Mutating a nanobody against a Mesorhizobium OmpR/PhoB-type domain-containing protein

The starting design is a nanobody (VHH) of 121 residues that sets all three of its binding loops, the CDRs, against a helix near the N terminus of its target. The target is an OmpR/PhoB-type domain-containing protein from an unclassified Mesorhizobium, and the sequence used here may be a single domain of it.

Target sequence: MPTPAEIRLIYLMGQLAHNQSIVSKQDILVGLLNHEGSPTTDAISLLASMHHTLQWTRQSLHEAEAVYRARYAE

Starting design: EVQLLESGGGLVQPGGSLRLSCAASGFPFDFYLMSWVRQAPGKGPEWVSGIVIALGLIYYADSVKGRFTISRDNSKNTLYLQMNSLRAEDTAVYYCARSNFPDGRLVIDYRGQGTLVTVSS

Here is the predicted structure of the unmutated complex.
């Protein structure tokens, strides 16, 4: 049975993988719109929001890892 | 995209052993809770075992602890389930699954088509 700290780590690991994937896909879309000369404002705004979420996820995972390591050392 | 392919099922006598394999592709395998789930005839799905490779975490259902071992091949995205001391009640279709904890509960978002294990005297 996973502990609460393990549940949070597992969740955040999955979120990190997901958030990396959607950032990569959105970055490709912005590039395609630029190449076509299409409007990019909405796509760039969404990409910035995805980057903010990605940074929050990285920070949360770092914090969750620190909590887990403290409990593991016990 | 995401692909999960189970193999290694078959007919075996009680007390025997069998090794299941799951070939995974299309996603960062190491970062997910990868699980084995089984479904016996006429019953609902039962979670059996799970591993999170990036965290070095391994879990077993009480019904299989000490008999089953989950593992992986470091050189390929392949998950294994070594099943020892098999019993008739282990008869089921075994699925390899990608899972997560979106709300603190185990959720399965992808599984393969399964491999049949029959334990019969």
């Amino acid at each position: 049975m996973p502990t609460p700290a393990e549940i949070r780590l597992i969740y955040l690991m999955g979120q990190l993988a997901h958030n990396q994937s959607i950032v990569s896909k959105q970055d490709i879309l912005v590039g395609l719109l630029n190449h076509e000369g299409s409007p990019t404002t909405d796509a760039i705004s969404l990409l910035a929001s995805m980057h903010h979420t990605l940074q929050w996820t990285r920070q949360s995972l770092h914090e969750a890892e620190a909590v887990y390591r403290a409990r593991y050392a016990e | 995209e995401v692909q999960l392919l189970e193999s290694g099922g078959g007919l075996v006598q009680p007390g025997g052993s069998l090794r299941l394999s799951c070939a995974a592709s299309g996603f960062p395998f190491d970062f997910y809770l990868m699980s084995w789930v089984r479904q016996a005839p006429g019953k609902g799905p039962e979670w059996v075992s799970g591993i999170v490779i990036a965290l070095g975490l391994i879990y077993y259902a009480d019904s299989v602890k000490g008999r089953f071992t989950i593992s992986r091949d470091n050189s390929k995205n392949t998950l294994y389930l070594q099943m020892n001391s098999l019993r008739a009640e282990d008869t089921a279709v075994y699925y390899c699954a990608r899972s997560n904890f979106p709300d603190g509960r185990l959720v399965i978002d992808y599984r393969g088509q399964g491999t049949l294990v029959t334990v019969s005297s």

All structures and changes in binding described here are computed predictions, and none has been checked by measurement. Residues are numbered sequentially along each chain, not by an antibody scheme, and every mutation is in the binder.

In the binder's CDR1, F31 rests on target A17, Y32 on target G14 and A17, and L33 on target I10. In CDR2, V52 also meets target I10, A54 meets target M13, L55 spans target L9, I10 and M13, and L57 lies against target E6. Binder Y59 covers target M1, P2, E6 and I10 and forms a hydrogen bond to E6. From CDR3, F101 reaches target P2, I7 and I10. The interface is thus largely nonpolar, with the loops converging on target I10.

1. Y32V replaces the CDR1 tyrosine that lies over target G14 and A17 with a short, branched side chain. For Y32V, predicted binding to the target is lower than for the starting design. The variant cannot be placed reliably on the target, so its contacts are unknown. Glycine and alanine leave a low patch on a helix, which an aromatic ring can cover and a valine probably cannot reach. The starting design stays the best so far.

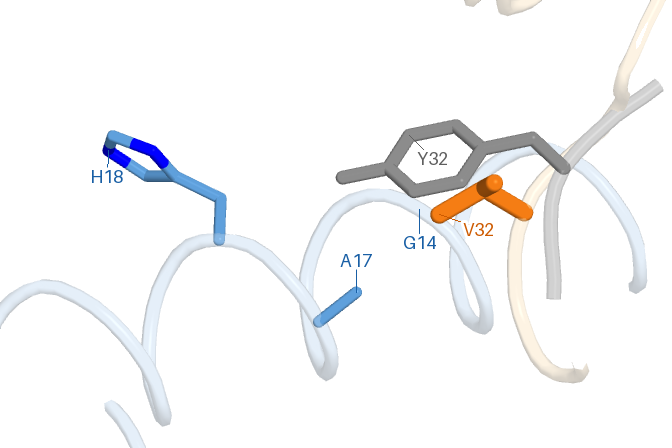
Y32V beside target G14, A17 and H18, with the old side chain in gray, the new one in orange and target residues in blue. Throughout, dashed lines are the polar contacts of just the one model drawn; a bond that most other predictions lack is treated as absent in the text.

2. F101Y+R105K makes two conservative changes in CDR3, where F101 touches target P2, I7 and I10 and R105 has no lasting contact with the target. The pair is predicted to strengthen binding. Y101 meets the same target residues as the phenylalanine, and K105 likewise finds no steady partner. The contacts therefore do not explain the gain, and neither mutation can be credited alone. Both are carried forward in the new best design so far.

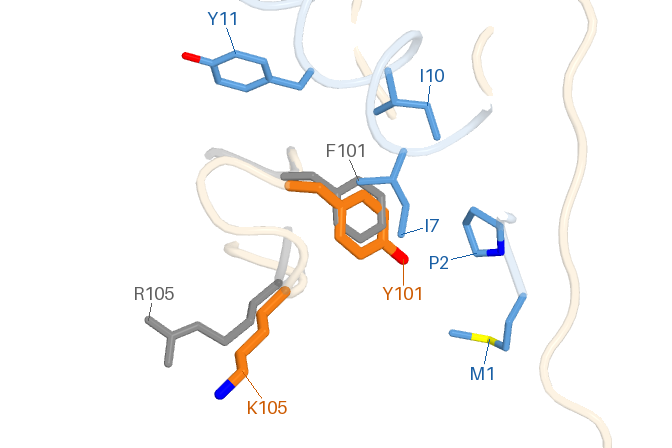
F101Y+R105K, shown with target P2, I7, I10 and Y11.

3. L33F puts an aromatic ring in place of the CDR1 leucine that touches target I10. For predicted binding to the target, L33F is strongly detrimental, and L33 is kept. No dependable bound arrangement emerges. Both side chains are hydrophobic, so the likely problem is shape: the larger, rigid ring may not fit among the other binder residues gathered around target I10.

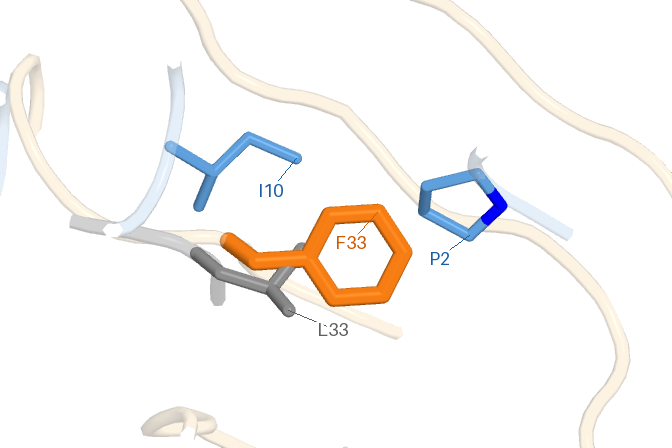
L33F next to target P2 and I10.

4. Y59D changes the CDR2 tyrosine that, in the best design so far, lies against target M1, P2 and E6 and hydrogen bonds to E6. In the prediction, Y59D renders the binder far less potent at binding the target, and it is dropped. The position of the variant on the target is uncertain. Aspartate removes the broad ring and its hydroxyl donor and would bring a negative charge near the target's glutamate, any of which could contribute.

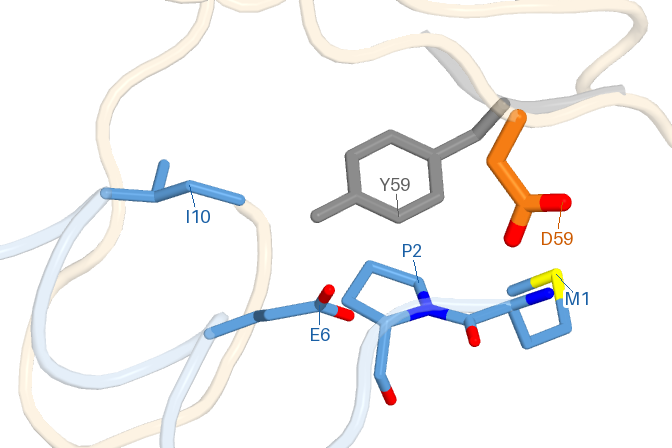
Y59D laid onto the earlier design's pose, with target M1, P2, E6 and I10.

5. Y101E swaps the CDR3 tyrosine resting on target P2, I7 and I10 for glutamate. For Y101E, computed binding to the target is much lower, so Y101 stays. There is no trustworthy structure from which to read new contacts. Proline and isoleucine side chains offer a carboxylate nothing to replace the water it loses on burial, which probably makes an aromatic ring the better partner for this patch.

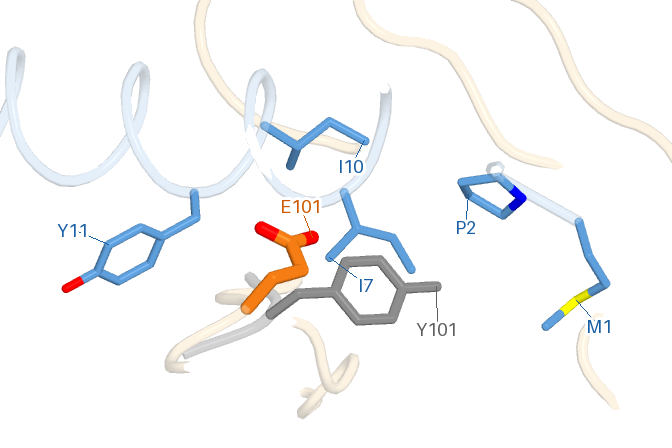
Y101E near target P2, I7, I10 and Y11.

6. F31Y+Y59R alters both ends of the interface. At this stage binder F31 touches target M13 and A17, while Y59 covers target M1, P2 and E6, with its hydrogen bond to E6. F31Y+Y59R is predicted to weaken binding greatly, and neither mutation is kept. The complex is too uncertain to assign contacts. Arginine could in principle pair with target E6, but it lacks the tyrosine's ring. That loss would agree with Y59D, although the added hydroxyl at position 31 may also matter.

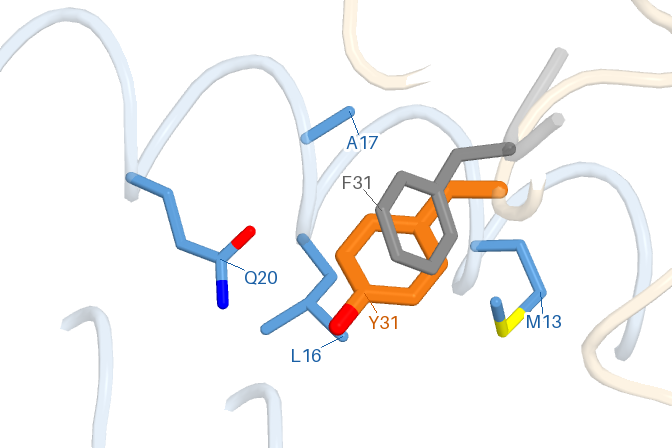
F31Y with target M13, L16, A17 and Q20.

7. F31M exchanges the same CDR1 phenylalanine, on target M13 and A17, for a flexible nonpolar chain. For modelled binding to the target, F31M is beneficial. M31 keeps both contacts and also reaches target L16. A plausible reason is that an unbranched methionine can follow the curve of the helix more closely than a flat ring can. F31M joins F101Y+R105K in the best design so far.

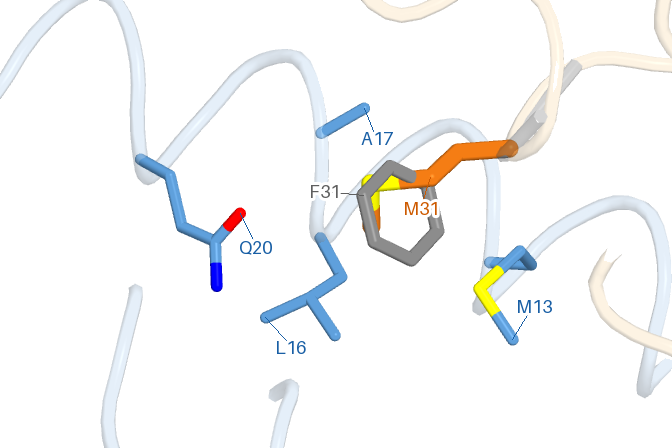
F31M alongside target M13, L16, A17 and Q20.

8. L55Y enlarges the CDR2 leucine that spans target L9, I10 and M13. L55Y is expected to render the binder less potent at binding the target. The tyrosine still touches target L9 and M13 and now contacts target E65, forming a hydrogen bond to it, but it leaves target I10. A new hydrogen bond must compete with water, and this one apparently does not repay the lost nonpolar fit. L55 is retained.

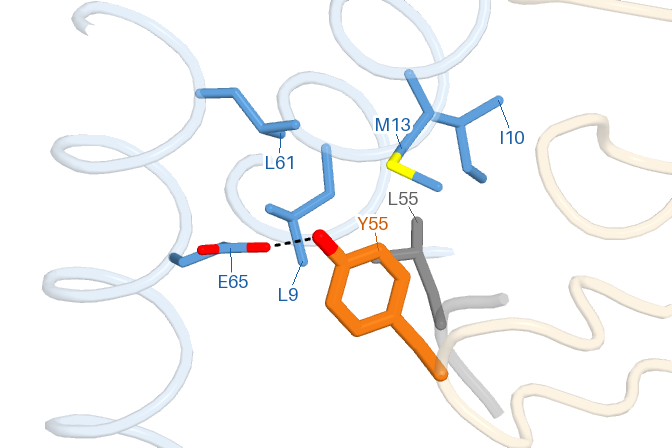
L55Y among target L9, I10, M13, L61 and E65.

9. L33N replaces the leucine on target I10 with a polar residue of similar size. For L33N, predicted binding to the target is far lower, and the mutation is discarded. The variant has no well-defined placement. An amide is probably poorly satisfied against an isoleucine. Taken with L33F, this suggests that position 33 needs both nonpolar character and roughly the shape of leucine.

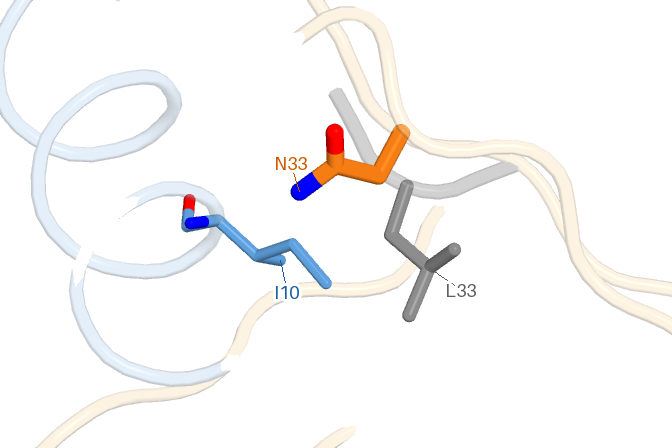
L33N laid onto the earlier design's pose, beside target I10.

10. L57W+Y59K changes the two CDR2 residues around target E6. L57 leans on that glutamate, and Y59 hydrogen bonds to it while also covering target M1 and P2. The pair sharply weakens computed binding to the target, leaving the best design so far as it is. Neither new side chain can be located with confidence. Tryptophan may be too bulky, or lysine may be a poor substitute for the ring despite its complementary charge; this variant cannot separate the two.

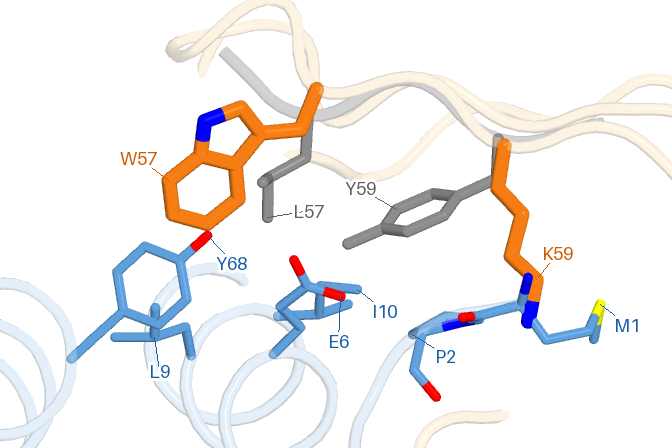
L57W+Y59K laid onto the earlier design's pose, with target M1, P2, E6, L9, I10 and Y68.

11. P102Y places a tyrosine in CDR3 where a proline only grazes target Y11. For binding to the target, P102Y is predicted to be beneficial. Y102 now lies against target Y11, turning a marginal contact into a full one. The larger aromatic surface is the likely cause, though removing proline may also let the loop adjust. P102Y is carried forward with F31M+F101Y+R105K.

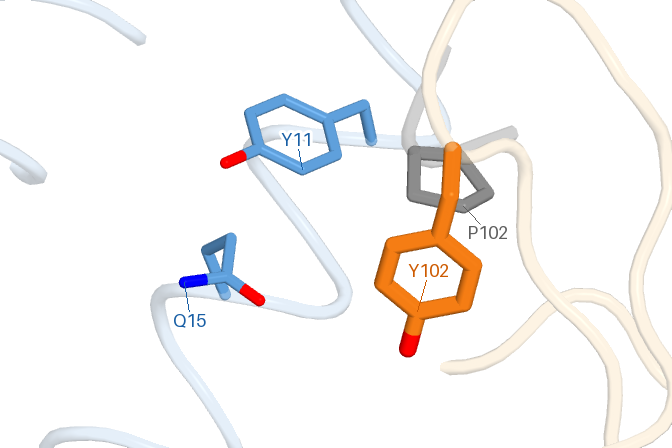
P102Y next to target Y11 and Q15.

12. M31W+Y59H replaces the methionine on target M13, L16 and A17, together with the tyrosine that now touches target M1, P2, E6 and I10 and hydrogen bonds to E6. As modelled, the pair renders the binder much less potent at binding the target, and both mutations are set aside. No clear binding geometry is found. Tryptophan may be too large and stiff for the methionine's place, and histidine may be too short to do the tyrosine's work, but their shares of the loss are unknown.

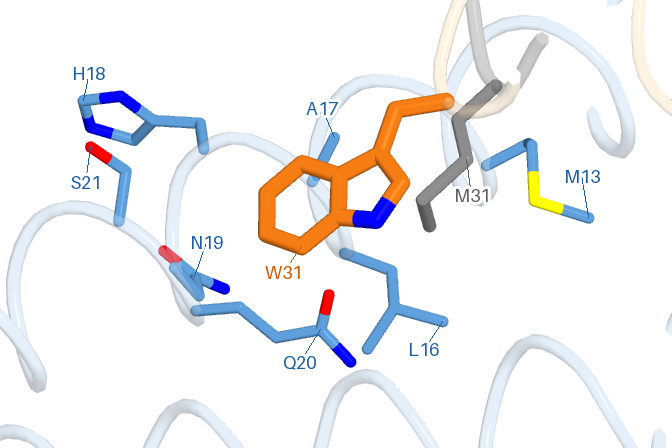
M31W laid onto the earlier design's pose, near target M13, L16, A17 and Q20.

13. L57D turns the leucine that leans on target E6 into aspartate. For L57D, expected binding to the target is much lower, and L57 remains. The variant's contacts cannot be established. Repulsion between neighboring carboxylates is a reasonable explanation. Leucine, by contrast, can lie along the nonpolar stem of a glutamate with no conflict of charge.

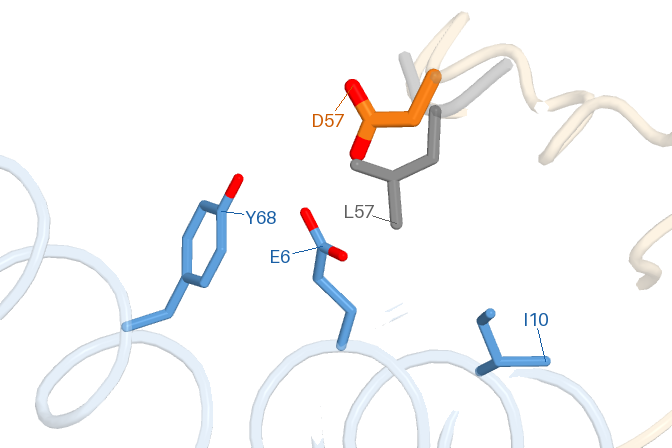
L57D laid onto the earlier design's pose, with target E6, I10 and Y68.

14. M31V shortens the CDR1 side chain that reaches target M13, L16 and A17. M31V weakens predicted binding to the target. Of those residues, V31 touches only M13. Elsewhere, binder A54 loses target M13, binder L55 and Y59 lose target I10, and binder N100 gains a hydrogen bond to the backbone of target Y11. Valine seems to lack the necessary reach, and the wider changes suggest that the whole binder shifts. M31 is kept.

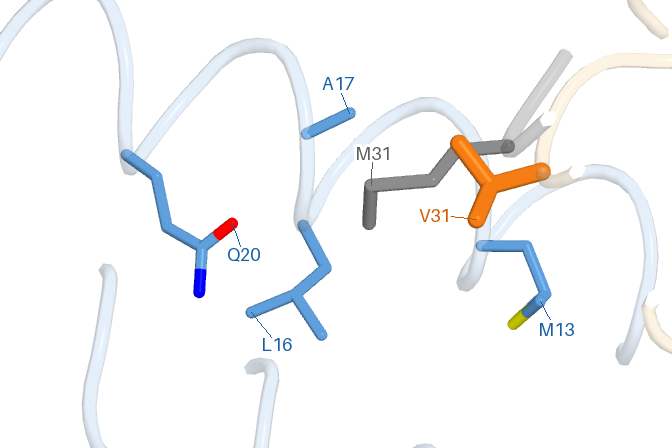
M31V beside target M13, L16, A17 and Q20.

15. V52Y puts a large ring in place of the small CDR2 valine on target I10. For computed binding to the target, V52Y is detrimental. Y52 itself touches target L9, I10 and M13 and hydrogen bonds to the backbone of L9. However, binder A54 loses target M13, and binder L55 trades target L9 and I10 for target Y68. The tyrosine probably gains its contacts by displacing neighbors that already fit, which is why a mutation must be judged across the whole interface. V52 stays.

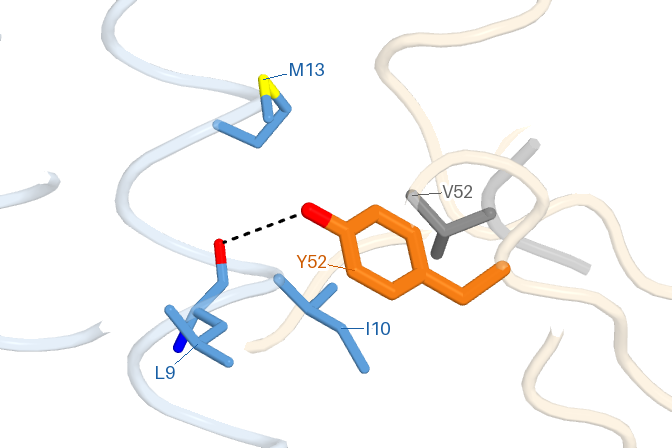
V52Y with target L9, I10 and M13.

16. Y59F+N100G removes the hydroxyl from the tyrosine that covers target M1, P2, E6 and I10 and hydrogen bonds to E6. It also removes the side chain of N100 in CDR3, which only brushes target I10, Y11, G14 and Q15. The pair is predicted to render the binder far less potent at binding the target and is not adopted. How this variant would sit is unresolved. Phenylalanine cannot make the hydrogen bond to target E6, but glycine may also loosen CDR3, so the loss cannot be assigned to the hydroxyl alone.

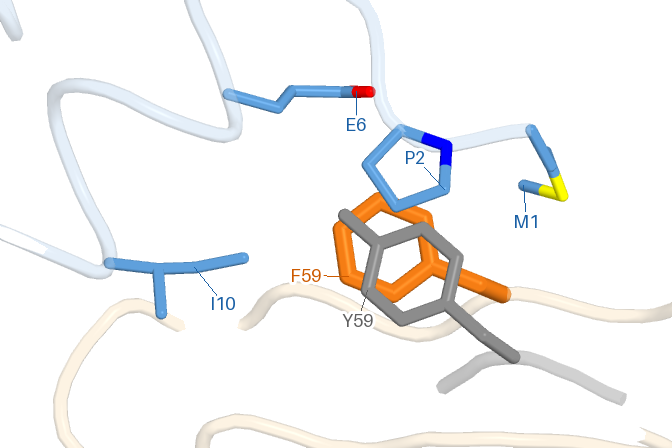
Y59F near target M1, P2, E6 and I10.

The best design overall carries F31M+F101Y+P102Y+R105K. Its predicted binding is far better than that of the starting design, and its interface is modelled with moderate confidence.

Final design: EVQLLESGGGLVQPGGSLRLSCAASGFPFDMYLMSWVRQAPGKGPEWVSGIVIALGLIYYADSVKGRFTISRDNSKNTLYLQMNSLRAEDTAVYYCARSNYYDGKLVIDYRGQGTLVTVSS

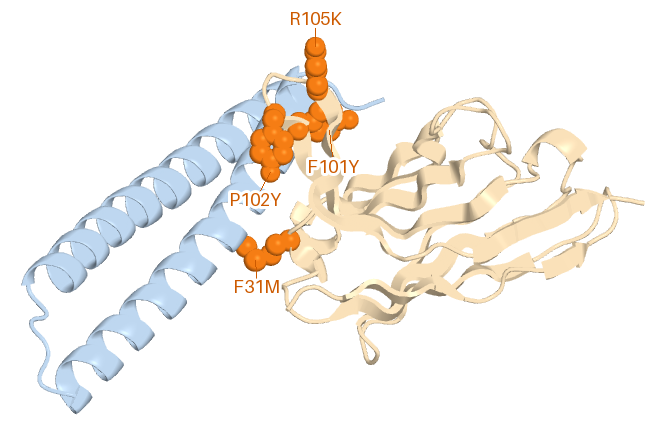
The whole final complex, with the target in pale blue, the binder in pale orange and the side chains that differ from the start as orange spheres.

The predictions favor a binder that covers the nonpolar face of the target helix with closely fitted side chains. Around target I10, that means aliphatic residues of modest size: binder L33, V52 and L55, with A54 beside them on target M13. Aromatic rings are favored around this center, with Y32 over target G14 and A17, Y101 on target P2, I7 and I10, and Y102 against target Y11. At binder position 31, a long, flexible methionine reaching target M13, L16 and A17 does better than phenylalanine or valine. Near target E6, the preferred binder residues are L57 and the hydrogen-bonding Y59. Every variant lacking Y59 is predicted to bind far worse, although only Y59D tests that position alone.

The predictions argue against acidic side chains at binder positions 57, 59 and 101, a polar one at 33, valine in place of the longer residues at 31 and 32, and aromatic bulk at 33, 52 and 55. They also favor keeping the nonpolar contacts with target I10 over trading them for a new hydrogen bond.